# Reading the interface between a nanobody and ClpS

The starting design is a 113-residue nanobody (VHH) that sits against a mostly helical surface of its target, a ClpS core domain-containing adaptor protein from Chamaesiphon. All structures and changes in binding described here come from prediction, and none has been measured in the laboratory.

Target sequence: MSVETIEQRSTSRKLAPNYRVLLHNDDFNSMEHVVQVLMTNIPHMSETKAISVMMEAHQNEMALVIVCNQEHAEHYCDVLKSHGLTSTIEPAE

Starting nanobody: DVQLVESGGGLVQPGGSLRLSCAASESISGVLYMAWYRQGPGEQRELVAVIKSDGTAFYADSVKGRFTISRDNAKNMVYLLMSNLRPEDTAVYYCNRLKIEPWGQGTQVTVSS

Residues are numbered sequentially along each chain, not by an antibody scheme. In CDR1, the nanobody's Tyr33 rests against target Glu32 and Ile51 and hydrogen-bonds to Glu47. From CDR2, Val50 touches target Met31 and Met55, Lys52 forms a salt bridge with Glu47, and Phe58 lies on Thr48 and Ile51. In CDR3, Leu98 meets target Met31, and Lys99 hydrogen-bonds to the backbone of Asp26. The framework contributes Arg45 and Leu47, which make backbone hydrogen bonds to target His58, with Leu47 also contacting both methionines.

Each mutant is compared with the parent sequence, meaning the best design so far. Edits always refer to nanobody positions.

## The helical face around target Glu47 and Ile51

The first mutant, F58R, is expected to be a weaker binder than the starting design. Phe58 covers target Thr48 and Ile51 with a flat, nonpolar ring, and with arginine there the model finds no reliable placement for the nanobody. A flexible, charged side chain is probably a poor match for this largely nonpolar patch. Phe58 stays.

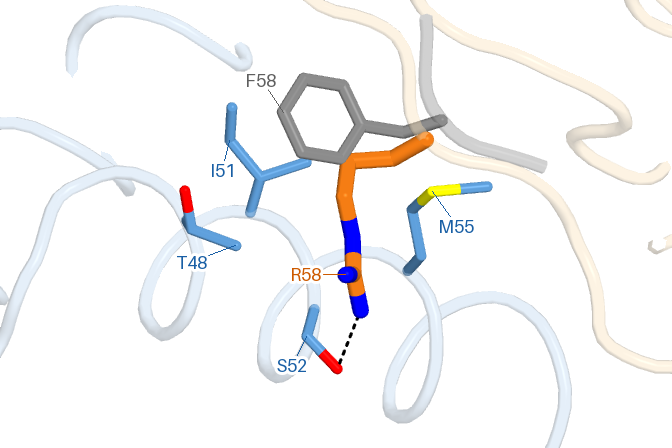
The F58R edit beside target Thr48, Ile51, Ser52 and Met55, with the old side chain in gray, the new one in orange and target residues in blue. Only one of the repeated predictions is pictured each time, with dashes for its possible hydrogen bonds; the text goes by what most predictions agree on, which may be fewer bonds.

L32R, in CDR1, is predicted to stabilize the complex greatly. Leu32 only grazes target Glu32, and Arg32 lightly touches both Glu32 and Glu47. Elsewhere, nanobody Tyr33 gains packing against target Glu47, Leu47 against Met54, and Lys52 against Ile51. Such light contact from the arginine hardly explains so large a gain, but a positive charge near these acidic residues may help the whole nanobody settle. This mutant becomes the parent sequence.

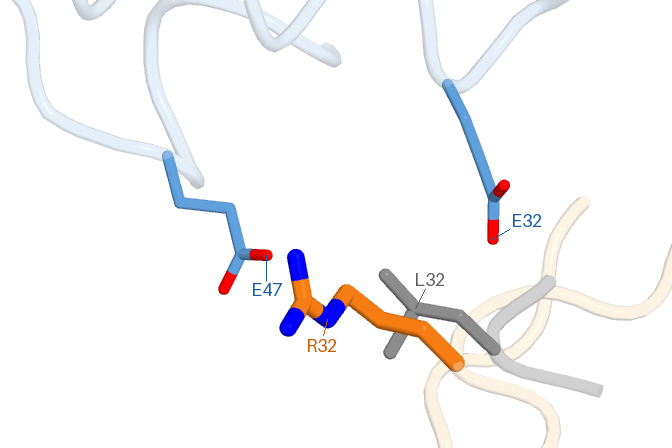
The L32R edit with target Glu32 and Glu47.

The calculation strongly disfavors F58Y. In the parent sequence, Phe58 now reaches target Met55 as well as Thr48 and Ile51, whereas the tyrosine mutant cannot be positioned with confidence. Tyrosine adds only a hydroxyl group, so the site may lack room for it or a partner to hydrogen-bond with it. The edit is dropped.

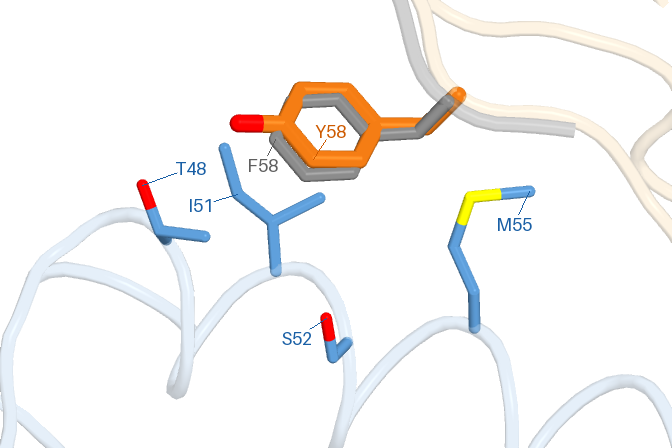
The F58Y edit near target Thr48, Ile51 and Met55.

With F58H, the nanobody is less likely to bind, by the model. Histidine still lies on target Thr48 and Ile51 but no longer reaches Met55. Other contacts of the parent sequence also disappear: nanobody Tyr33 packing on target Glu47, Ile100 packing on Ser30, and a backbone hydrogen bond between Asp61 and target Gln59. The smaller, more polar ring seems to cover the patch less well, and phenylalanine is kept.

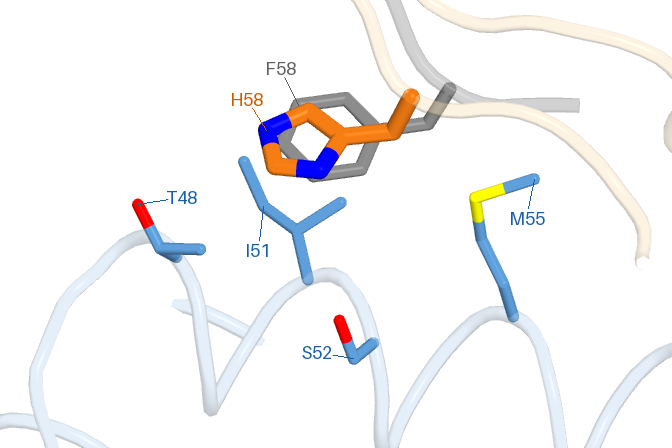
The F58H edit alongside target Thr48, Ile51 and Met55.

The double mutant F58L/K99L is predicted to be very damaging. It replaces the ring on target Thr48, Ile51 and Met55 with a branched aliphatic group, and it removes the charge from a CDR3 lysine that by now only brushes target Ser30. No dependable arrangement of the complex emerges. Either edit could be responsible, and neither is carried forward.

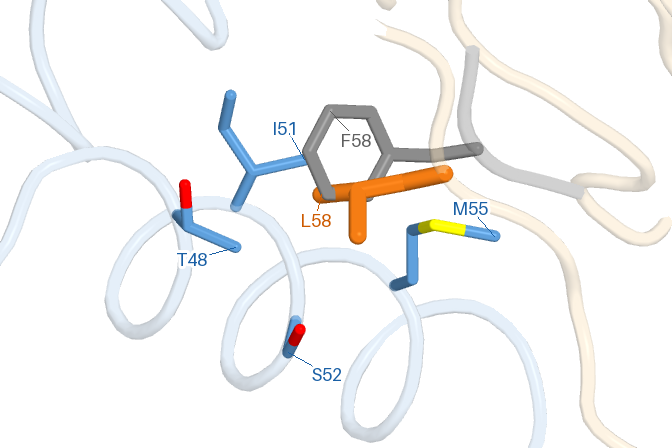
The F58L edit facing target Thr48, Ile51 and Met55.

K52V is predicted to be advantageous. Lys52 in CDR2 packs against target Glu47 and Ile51 and forms a salt bridge with the glutamate, while the short valine only skims those residues. The contacts do not explain the gain. One possibility is that an exposed salt bridge earns too little to repay the cost of immobilizing and partly desolvating a lysine. Val52 joins Arg32 in the parent sequence.

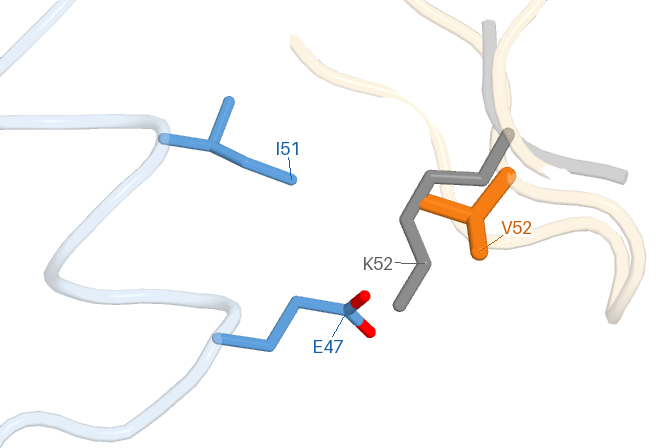
The K52V edit next to target Glu47 and Ile51.

## The surface around target Met31 and Glu32

V50T/L98F is expected to be a much weaker binder. Before these edits, Val50 in CDR2 lightly touches target Met55. Leu98 in CDR3 packs against Met31, Glu32 and Met54, and its backbone hydrogen-bonds to that of Met31. The mutant has no well-defined binding position. Threonine brings a hydroxyl toward a methionine, and phenylalanine adds bulk where the backbones run close together, but these effects cannot be separated here. The parent sequence is unchanged.

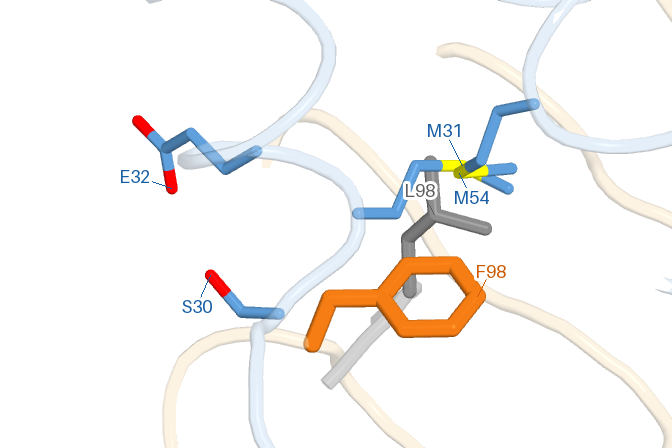
The L98F edit among target Ser30, Met31, Glu32 and Met54.

Y33R/L98F is predicted to destabilize the complex severely. The pair removes both Leu98 and the Tyr33 ring, which lies against target Glu32, Glu47 and Ile51 and hydrogen-bonds to Glu47. Again the model cannot place the nanobody reliably. L98F is common to this mutant and the previous one, which casts suspicion on it without isolating it. Both edits are set aside.

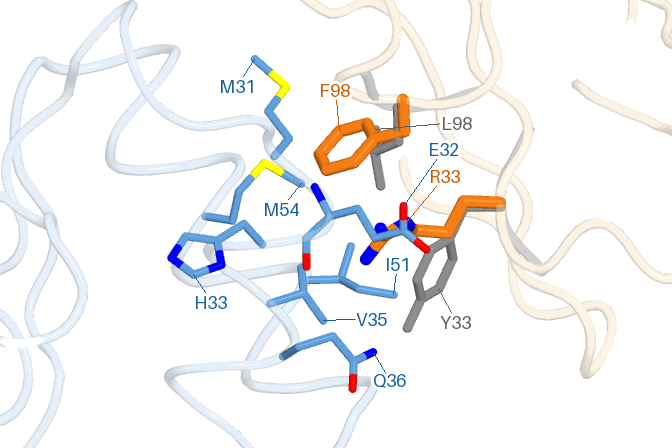
Y33R/L98F laid onto the pose of the parent sequence, with target Met31, Glu32, Val35, Ile51 and Met54.

Y33R/V50I is favored by the calculation. Where tyrosine offered a hydrogen bond to target Glu47, Arg33 forms salt bridges with both Glu32 and Glu47 and still packs against Ile51. Ile50, one carbon larger than valine, turns a glancing touch on target Met55 into proper packing, although nanobody Leu47 loses contact with Met54.

Both edits make chemical sense, with charge meeting opposite charge and a nonpolar group meeting methionine, so neither can take sole credit. The result does show that Arg33 can be accommodated, adding to the suspicion about Phe98. Both edits enter the parent sequence.

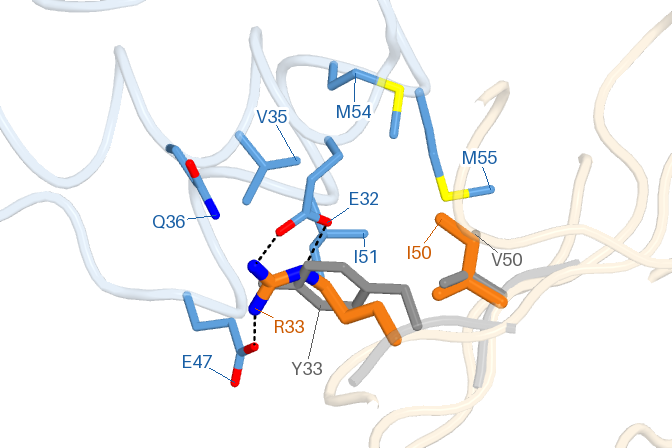
The Y33R/V50I edits with target Glu32, Glu47, Ile51, Met54 and Met55.

V31I makes the nanobody more likely to bind, by the model. Neither valine nor isoleucine at this CDR1 position has a consistent contact with the target. Elsewhere, nanobody Lys99 gains packing against target Ser30, and the backbone hydrogen bond between Asp61 and target Gln59 is lost. The benefit is presumably indirect, perhaps through the shape of CDR1. Ile31 is carried forward.

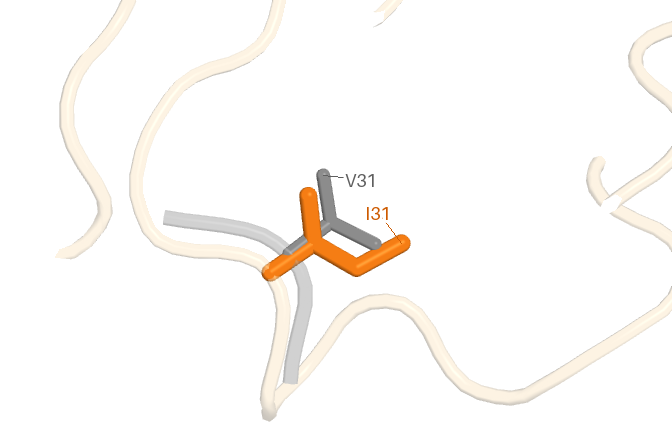
The V31I edit, with no target residue close enough to be drawn.

L98Y is predicted to be highly damaging. Leu98 now packs against target Met31 and Glu32 and makes backbone hydrogen bonds with both, while the tyrosine mutant has no trustworthy placement. This time position 98 is edited alone. Taken with the phenylalanine mutants, the result suggests that an aromatic ring is too bulky to let the backbones approach. Leucine remains.

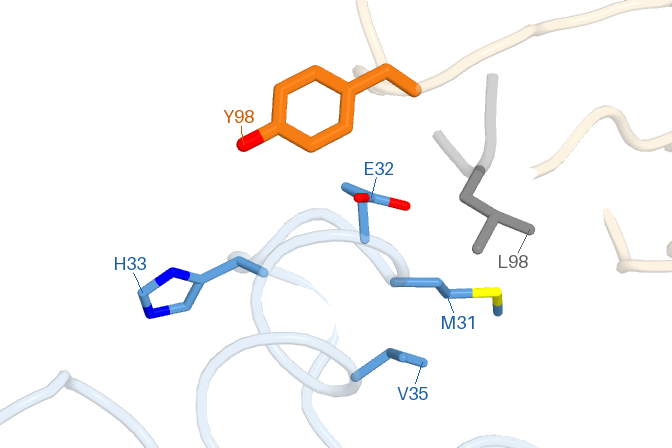
L98Y laid onto the pose of the parent sequence, near target Met31, Glu32, His33 and Val35.

## The target loop from Asp26 to Ser30 and the acidic patch

K99N is expected to be a weaker binder. Lys99 lies along target Ser30 and Met31 and hydrogen-bonds to the backbone of Asp27. Asparagine preserves the packing but loses that bond. It is probably too short to reach, and it lacks a positive charge to complement the loop's aspartates. The parent sequence keeps its lysine.

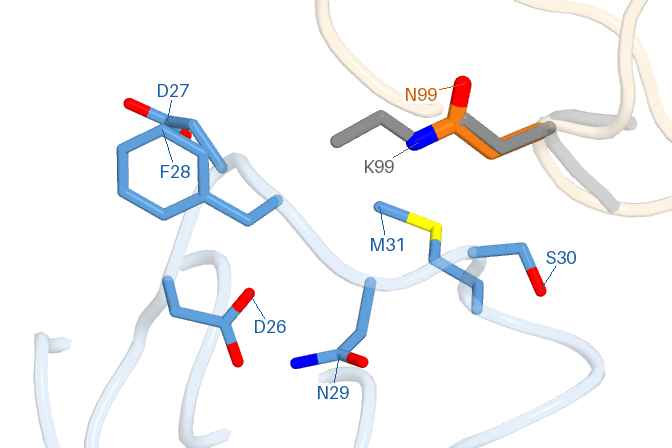
The K99N edit beside the target stretch from Asp26 to Met31.

The calculation strongly disfavors I31V/V52K, which restores two starting residues. Position 31 still has no lasting target contact. Val52 packs against target Glu47, whereas Lys52 also makes a salt bridge with it, touches Ile51 and hydrogen-bonds to Thr48. Nanobody Asp61 and Ile100 regain their contacts with target Gln59 and Ser30, respectively.

However, nanobody Arg33 loses its packing on target Val35, and Lys99 loses both its bond to Asp27 and its packing on Ser30. A residue can thus look better connected while the complex as a whole is predicted to suffer. The loss cannot be divided between the edits, but it agrees with the earlier gains from V31I and K52V, which are both retained.

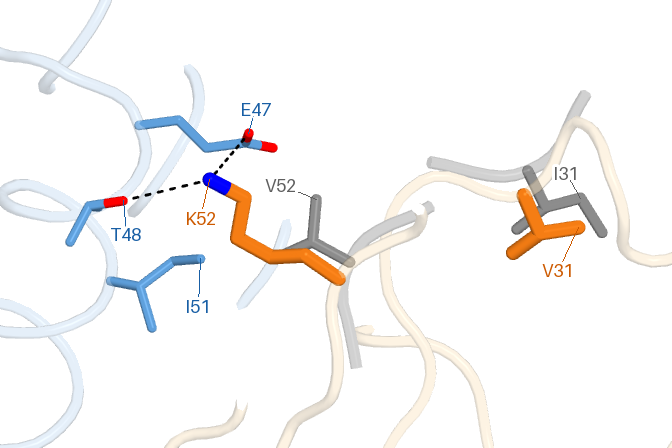
The V52K and I31V edits, with target Glu47, Thr48 and Ile51.

R32K is predicted to be tolerated, with essentially no change in binding. Arg32 by now forms a salt bridge with target Glu47, which lysine only grazes. Given the earlier advantage of arginine over leucine, positive charge here seems to matter more than a particular bridge. With no gain, the parent sequence keeps Arg32.

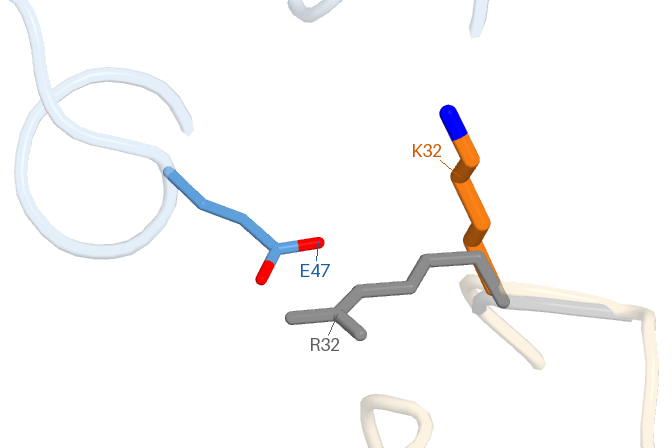
The R32K edit and target Glu47.

R97N, in CDR3, is predicted to destabilize the complex. Both arginine and asparagine make only marginal contact with target Glu32, and the differences appear in their neighbors. Nanobody Lys99 loses its hydrogen bond to target Asp27 and its packing on Ser30 and Met31, while Ile100 moves against Asn29 and Ser30. Arg97 may help hold CDR3 in position, or add useful charge near an acidic surface. It stays.

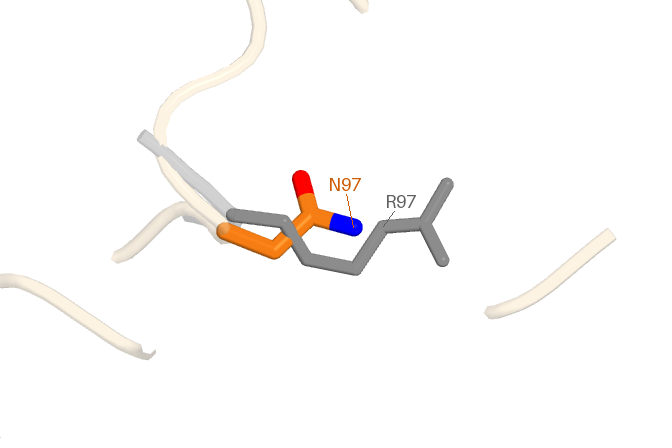
The R97N edit, with no target residue near enough to be shown.

R33S/F58D is far less likely to bind, by the model. Serine cannot reproduce the salt bridges from Arg33 to target Glu32 and Glu47, and is too small to copy its packing on Val35 and Ile51. Aspartate puts a negative charge where Phe58 covers target Thr48, Ile51 and Met55. The complex has no confident arrangement, and either edit might account for that. Neither is adopted.

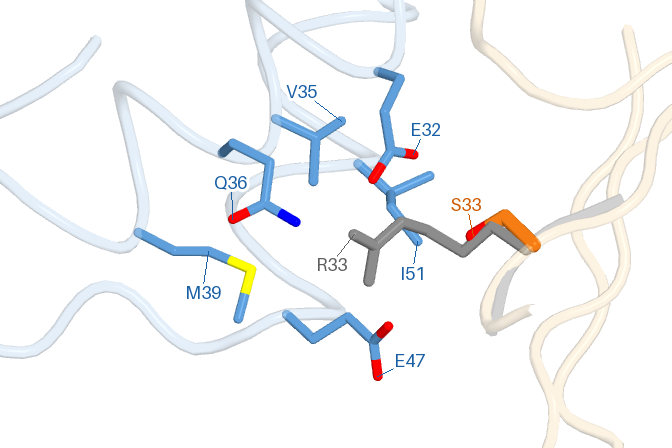
R33S laid onto the pose of the parent sequence, with target Glu32, Val35, Glu47 and Ile51.

## The interface as a whole

The best design carries V31I/L32R/Y33R/V50I/K52V. It has a confidently modelled interface and is expected to be a much stronger binder than the starting nanobody.

Final nanobody: DVQLVESGGGLVQPGGSLRLSCAASESISGIRRMAWYRQGPGEQRELVAIIVSDGTAFYADSVKGRFTISRDNAKNMVYLLMSNLRPEDTAVYYCNRLKIEPWGQGTQVTVSS

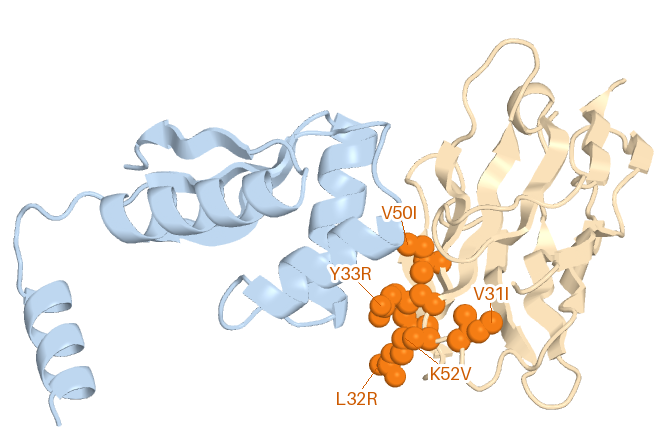
The whole final complex, with the target in pale blue, the nanobody in pale orange and the side chains that differ from the start as orange spheres.

The predictions favor positive charge facing target Glu32 and Glu47. Nanobody Arg33 bridges these glutamates, and position 32 accepts arginine or lysine. Charge is not welcome everywhere nearby, since valine is preferred to lysine at position 52. Nanobody Asp54 remains close to the like-charged Glu47, a possible liability that no mutant tests.

For the target's nonpolar surface, the predictions favor closely fitted hydrophobic side chains. Phe58 covers Thr48, Ile51 and Met55, and arginine, histidine and even tyrosine each fare worse there. Ile50, introduced together with Arg33, packs against Met55. Framework Leu47 contacts both Met31 and Met55, and Tyr37 also rests on Met31.

In CDR3, the favored arrangement has Leu98 backbone to backbone with target Met31 and Glu32, Ile100 against Glu32, and the long Lys99 reaching the backbone of Asp27. Arg97, and Ile31 in CDR1, are preferred despite little or no direct contact. The calculations argue against an aromatic ring at position 98, shortening position 97 or 99 to asparagine, and giving up the phenylalanine at position 58.